Student: The target is RimI from Paenibacillus, the acetylase of ribosomal protein S18. Its sequence is: MLRLRKPKRDDPLIYKLIVKELIPQSHLQWDQQQILDDLPDRLGEGVTYVETTRGRFMGFIHVFKHQENLVIDMLAVDSRYQGTGIGSKLLEKAEHYGLLKKCRQSVLLSDYGNEQAKRFYLRHGYHIARFLPSVICYEMTKKL

The starting design is a 64-residue minibinder: RIFFFSAKHYDPFMDFERKLDNLYEKFIEKGKDKLSPKEFEEKKKEIIRMMQKMIQKFIKAQRY

Backbone model:
């Protein structure tokens, strides 16, 4: 079931996915305790959708509007459920939110070397706009 | 699999990152004809390392 985040219920599970699925792909050093402490405030701006089924927390996406851009902050799917269309459902829901907010473009940073994520966004109509050497990421964009 | 920043820190981060990239681009433009090929390559690597170090400090300084 695709739904809005419920902070008290979902945030501990979101944190676990960040640590398990996102941090290992990053070229940056992250303070995990700082991520945990900041998470409610971070997710309080914009919107977070979660995918759950029969008590299983499968994935989440967090996005926010910045000027005319929908910024995709985080998208993570539990490795047990990857390749089952959950990432696509989350992305498409967030892009619809962007359309409702009159965003003209969707923007994200994808870690260099994460070929799975790059192929995923390319498949959904994103293209590489530039490489950011300071954070070792591609900036990827899509017109909405 | 996305870069981890909130709306609060997005503008300061992207502004700082663009300033670093602009300085790098100016170095490339100015330094290409003034340094030997070997010196130019070593200077590029040094500048990129400095940029990465600065952005890491910027990220660690962000608080909520």

What is the site like?

Tutor: It spans target strands carrying F64, H66, V71 to L75 and L109, a loop around L28 and W30, a helix from Q34 to E45, and a stretch from R130 to I136. The binder meets it with an N-terminal loop, two helices and a short tail. All structures and binding effects here are computed, not measured, and may be mistaken.

Student: Could F3H, F4Y and Q52D together give the binder a tighter hold?

Tutor: No, the predicted hold is looser. In the binder's loop, F3 rests on target L109 and F4 on W30, while Q52 in helix 2 meets P133, S134 and I136. The variant has no reliable placement. Added polarity may suit these largely greasy surfaces poorly, but no swap is isolated.

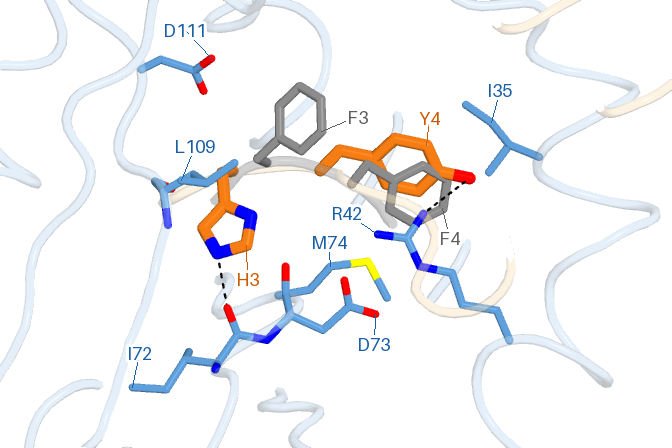
F3H and F4Y near target D73, M74 and L109, with old side chains gray, new ones orange and target residues blue. The close-ups each come from a single predicted structure, whose polar contacts are dashed; the text goes by what most predictions agree on, which may be fewer bonds.

Student: How would you classify the trial with I2N, F3G and K60E?

Tutor: Affinity-reducing, by prediction. Binder I2 and F3 lie against target M74 and L109, whereas K60 in helix 2 only grazes Q29 and Q34. Stripping hydrophobic side chains from the loop is a plausible cause, though the new contacts are uncertain.

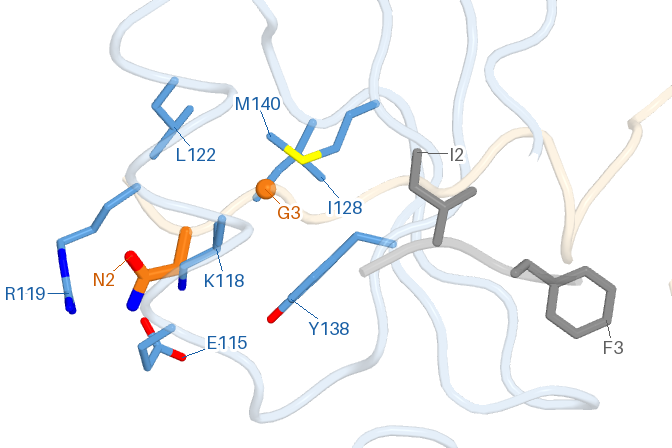
F3G and I2N, overlaid on the earlier design's pose, with target K118, R119 and L122.

Student: Is the F4H, Y10P and E17G variant a poorer binder than the working design?

Tutor: Yes, it is predicted to be poorer, so the start remains the working design. Binder F4 touches target W30. In helix 1, Y10 sits on target F64, H66 and V71, and E17 forms a salt bridge with R130. No clear arrangement emerges afterward. Proline and glycine remove those helix side chains and may also destabilize the helix itself.

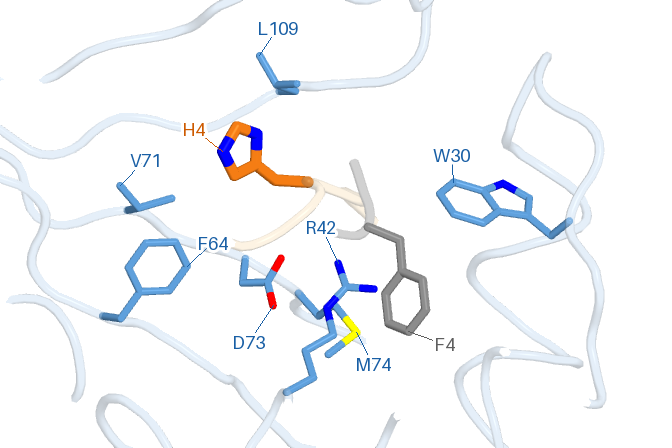
F4H with target W30, V71, D73 and M74.

Student: Could F5V, A7K and I55V tighten the hold?

Tutor: Yes, the modelled hold is tighter, and all three enter the working design. In helix 1, K7 keeps alanine's contacts with target E45 and F64 and adds a hydrogen bond to the K65 backbone. Binder loop position 5 stays peripheral, and V55 in helix 2 keeps target V135 but leaves S134. Elsewhere, binder L20 and D21 gain contacts around target S134 as Q52 loses its own. The credit cannot be divided.

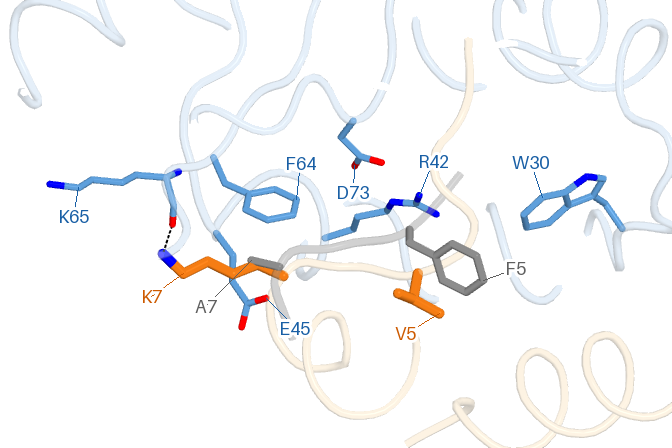
A7K and F5V near target R42, E45, F64 and K65.

Student: Is D21Q affinity-enhancing, affinity-reducing or neutral?

Tutor: It is computed to reduce affinity. Binder D21, in helix 1, forms a salt bridge with target R130, touches L132 and P133, and hydrogen-bonds to S134. Glutamine is longer and uncharged, so it probably fits that network less well, though the variant cannot be placed with confidence.

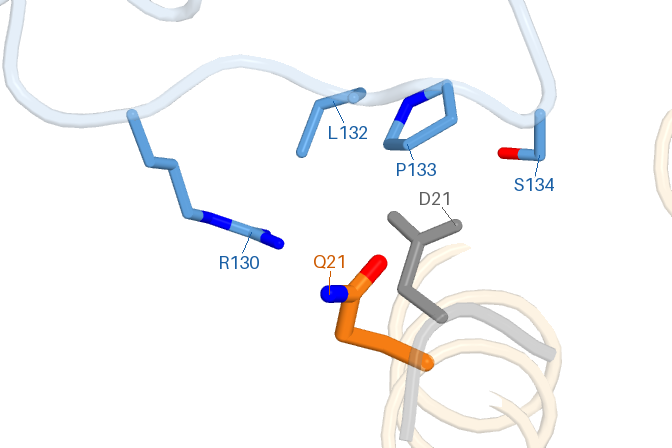
D21Q beside target R130, L132, P133 and S134.

Student: Do I2A, R18D and Q56N make a poorer binder?

Tutor: Yes, a far poorer one in the prediction, with no dependable bound structure. Beforehand, binder I2 nestles against target W30 and M74, R18 in helix 1 has no stable partner, and Q56 in helix 2 meets L28 and Q29. Shrinking I2 could cost hydrophobic contact, but this trial cannot separate the swaps.

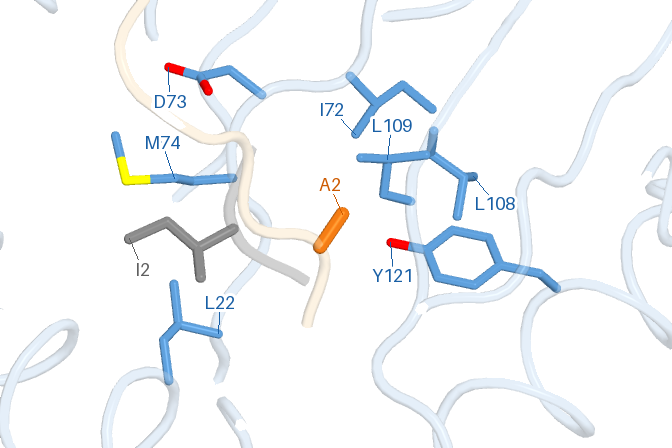
I2A among target L22, M74 and L109.

Student: Could Y10N, D21F and I59Y give a firmer grip?

Tutor: No, a far looser one is expected, and where the variant sits is unclear. The swaps remove the binder's ring from target F64, H66 and V71, remove the charge facing R130, and enlarge the helix 2 residue resting on W30. Any of these could contribute.

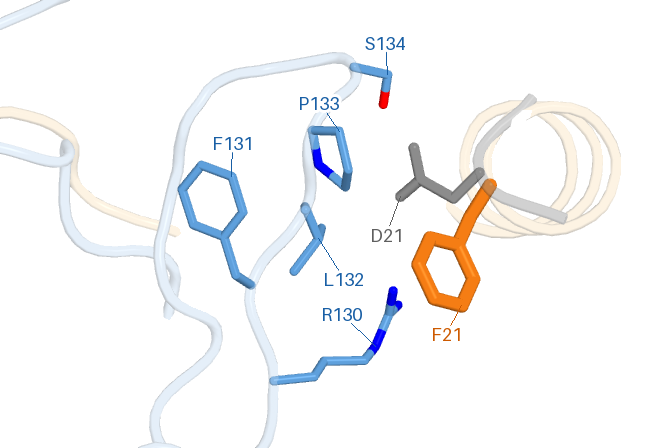
D21F, overlaid on the earlier design's pose, with target R130, L132 and S134.

Student: How does Q52V classify?

Tutor: As affinity-enhancing in the model, and it is kept. Binder Q52 by now rests only on target I136, while valine touches both I136 and L28. A compact nonpolar side chain seems to suit the space between these hydrophobic residues.

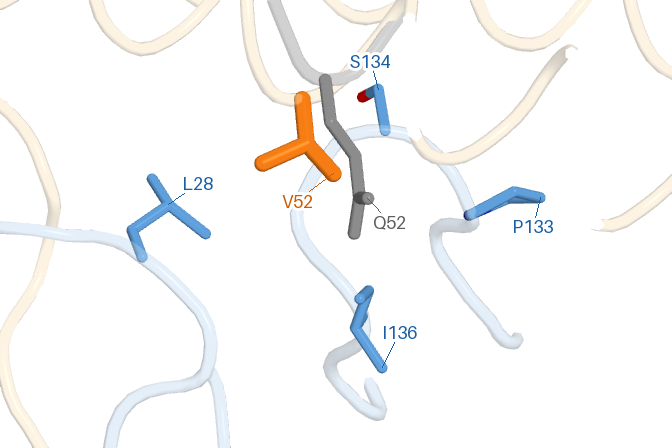
Q52V near target L28, P133 and I136.

Student: Is the R1S variant a poorer binder than the working design?

Tutor: No, it is predicted to bind better, and it carries forward. At the binder's N-terminus, arginine leans on target A117, whereas serine hydrogen-bonds to the L109 backbone. The gain could come from that bond or from shedding a long, charged side chain.

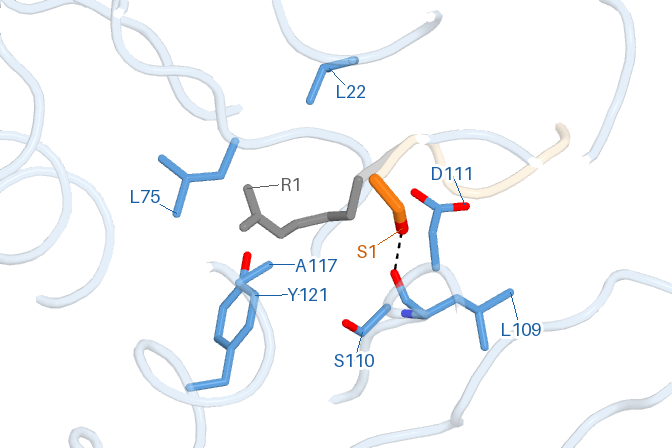
R1S near target L109, D111 and A117.

Student: Could S6D, Y10W and F13T strengthen the hold?

Tutor: No, the computed hold is far looser, without a trustworthy placement. Binder S6 in the loop and F13 in helix 1 only skim the target, but Y10 is seated on F64, H66 and V71. Tryptophan may be too bulky there, and aspartate at 6 may repel target E45. Neither idea is tested alone.

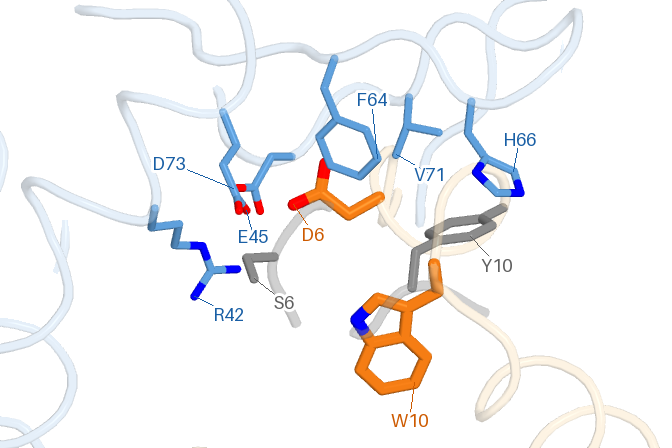
Y10W and S6D, overlaid on the earlier design's pose, with target E45, F64 and H66.

Student: Which class does Q56L fall into?

Tutor: Affinity-reducing, as modelled. Binder Q56 touches target L28 and Q29 and hydrogen-bonds to the Q29 backbone. Leucine keeps only L28, which suggests the amide matters. Binder K60 and Q62 also lose their bonds to target Q34, although R63 gains a salt bridge with D37.

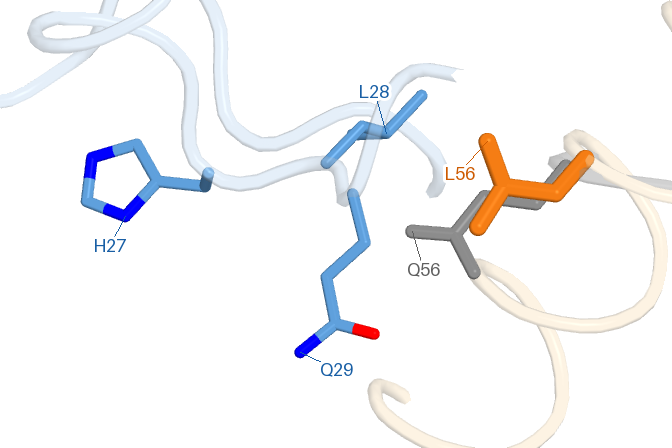
Q56L beside target H27, L28 and Q29.

Student: Does F3L make a poorer binder?

Tutor: No, a roughly equivalent one by prediction, so F3 stays. Like phenylalanine, leucine lies on target V71, D73 and L109 and pairs its backbone with D73, and it also reaches F64. The binder's tail trades some contacts. A hydrophobic side chain without a ring appears sufficient here.

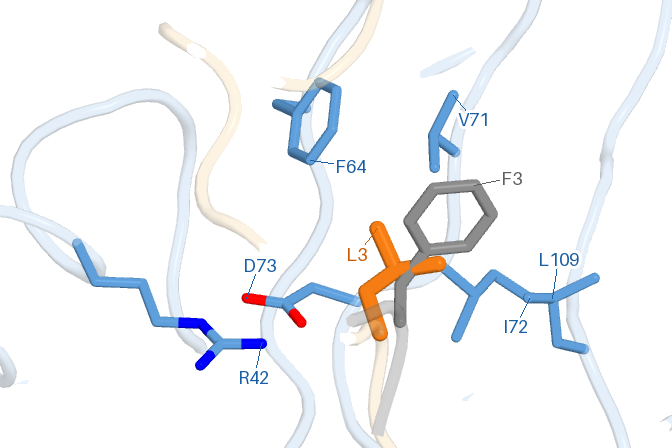
F3L among target F64, V71, D73 and L109.

Student: Could S1G give a tighter hold?

Tutor: No, the predicted hold stays similar, and S1 remains. Glycine gives up the bond to the target's L109 backbone and merely brushes its surroundings. That suggests the gain from R1S owes more to removing arginine than to serine's hydrogen bond.

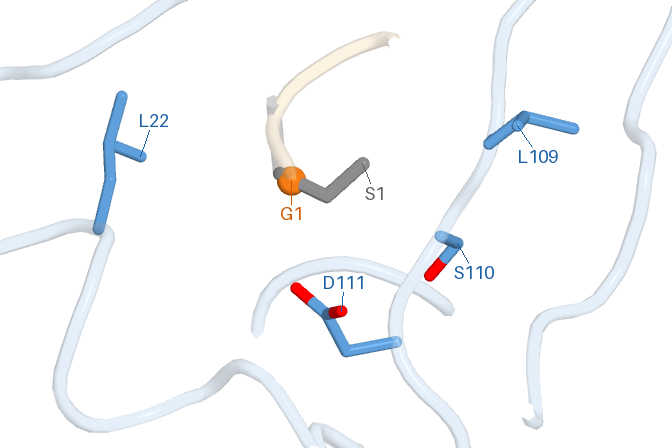
S1G near target L22, L109 and D111.

Student: How would you classify V55M?

Tutor: Affinity-enhancing in the prediction, and it joins the working design. Going into this trial, binder V55 touches target S134 and V135. Methionine keeps only S134, while binder F13 picks up target V135 and V52 picks up S134. Binder K8 and D21 lose some contacts, so the exchanges do not clearly explain the gain.

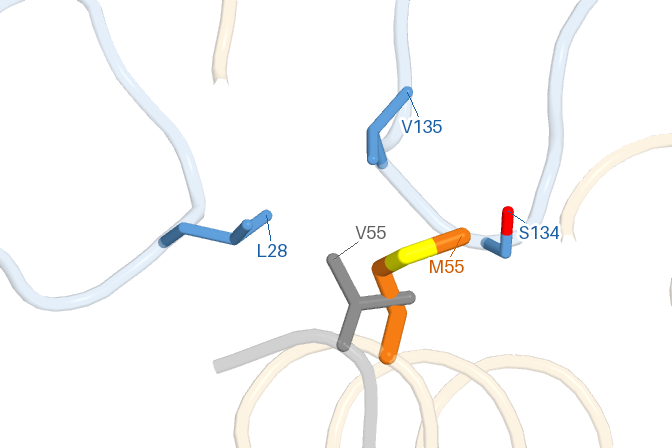
V55M near target L28, S134 and V135.

Student: Is the I2S, F3L and E17L variant a poorer binder than the working design?

Tutor: No, it is modelled as a better binder, and all three swaps are kept. The binder's loop shifts by one residue. L3 takes over I2's place on target L22, W30 and M74, and F4 moves into F3's role, lying on V71 and pairing backbones with D73. S2 hydrogen-bonds to the target backbone at L75 and L109. In helix 1, L17 keeps target L132 and trades the R130 salt bridge for contact with V135. No swap earns sole credit, but losing I2 is probably tolerable because leucine fills its place.

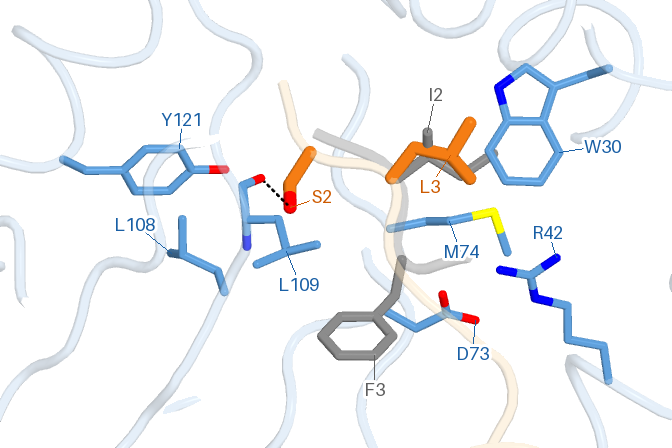
F3L and I2S among target W30, D73, M74 and L109.

Student: Could Q56N alone tighten the hold?

Tutor: No, the expected hold is similar, so Q56 stays. Asparagine preserves the contacts with target L28 and Q29, including the backbone hydrogen bond. Either amide seems to serve, which hints that the other swaps drive the drop in the earlier trial containing Q56N, although the background differs.

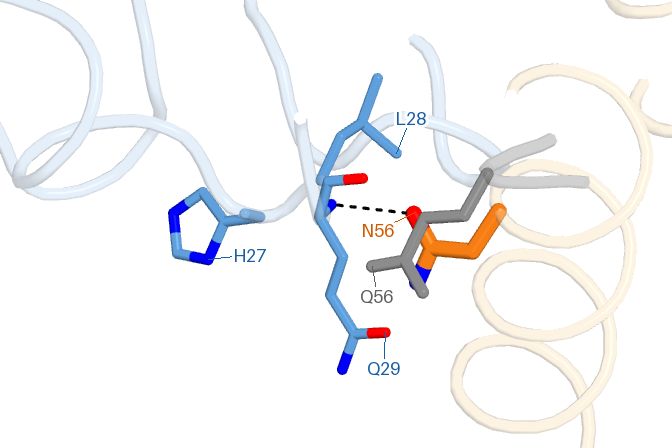
Q56N beside target H27, L28 and Q29.

Student: Is R18D alone enhancing, reducing or neutral?

Tutor: It reduces predicted affinity. Binder R18 sits near the like charge of target R130, and aspartate turns that into a salt bridge, so local chemistry does not explain the result. Farther away, binder F4 leaves target V71 and D73 and returns to L28, W30 and V135. That rearrangement may outweigh the new bridge.

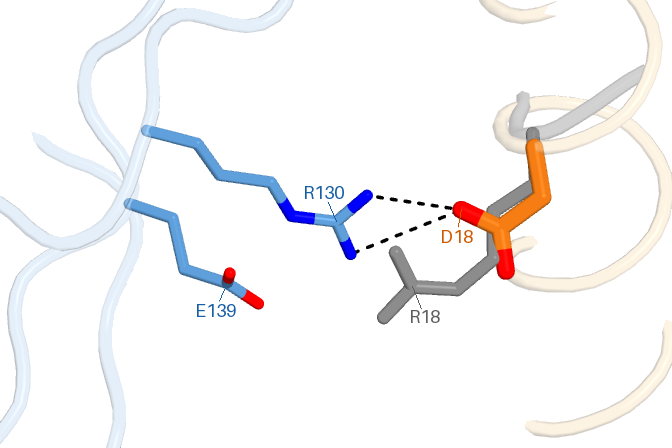
R18D with target R130 and E139.

Student: Is the Q56W variant a poorer binder?

Tutor: Yes, far poorer, according to the model. Tryptophan touches target Q29 and W30 but loses L28 and glutamine's bond to the Q29 backbone. Binder F4 and V5 also lose hydrogen bonds to target D73, so the large ring may disturb the fit well beyond its own position.

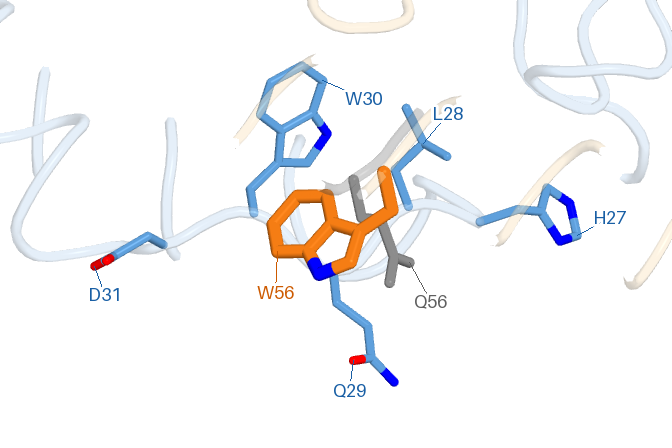
Q56W near target L28, Q29 and W30.

Student: Which design comes out best overall?

Tutor: The one carrying R1S, I2S, F3L, F5V, A7K, E17L, Q52V and I55M, the last by way of valine. It is predicted to bind far better than the start, with a confidently modelled interface: SSLFVSKKHYDPFMDFLRKLDNLYEKFIEKGKDKLSPKEFEEKKKEIIRMMVKMMQKFIKAQRY

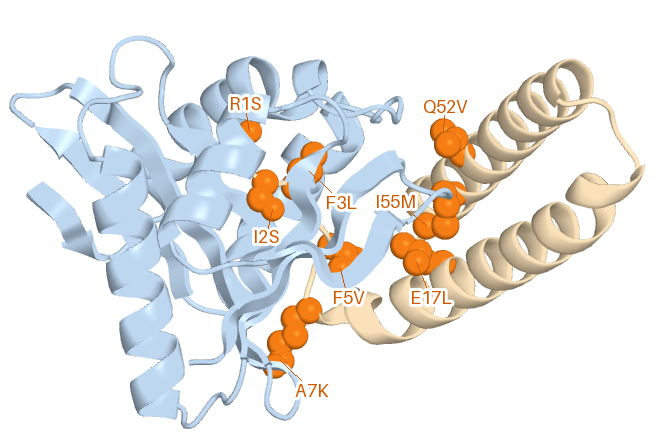
The whole final complex, with the target pale blue, the binder pale orange and side chains that differ from the start as orange spheres.

Student: So what does this target want from a binder?

Tutor: The predictions favor an N-terminal loop that pairs its backbone with target D73 and L75. It has a small residue at position 1, serine at 2, and hydrophobic side chains at 3 and 4, one for target L22, W30 and M74 and the next for V71 and L109.

In helix 1, they favor Y10 against target F64, H66 and V71, and aspartate at 21 beside S134. Binder K7, reaching the target's K65 backbone, and L17, on L132 and V135, also fit, though their support comes only from combined swaps. In helix 2, they favor nonpolar V52 and M55 against target L28 and S134 to I136, and an amide at 56 for the Q29 backbone.

They disfavor leucine and especially tryptophan at binder position 56, glutamine at 21, and combinations that replace Y10 or strip the loop's hydrophobic anchors without a substitute. They also disfavor aspartate at 18 despite its salt bridge, so an attractive local contact has to be weighed against what shifts across the rest of the interface.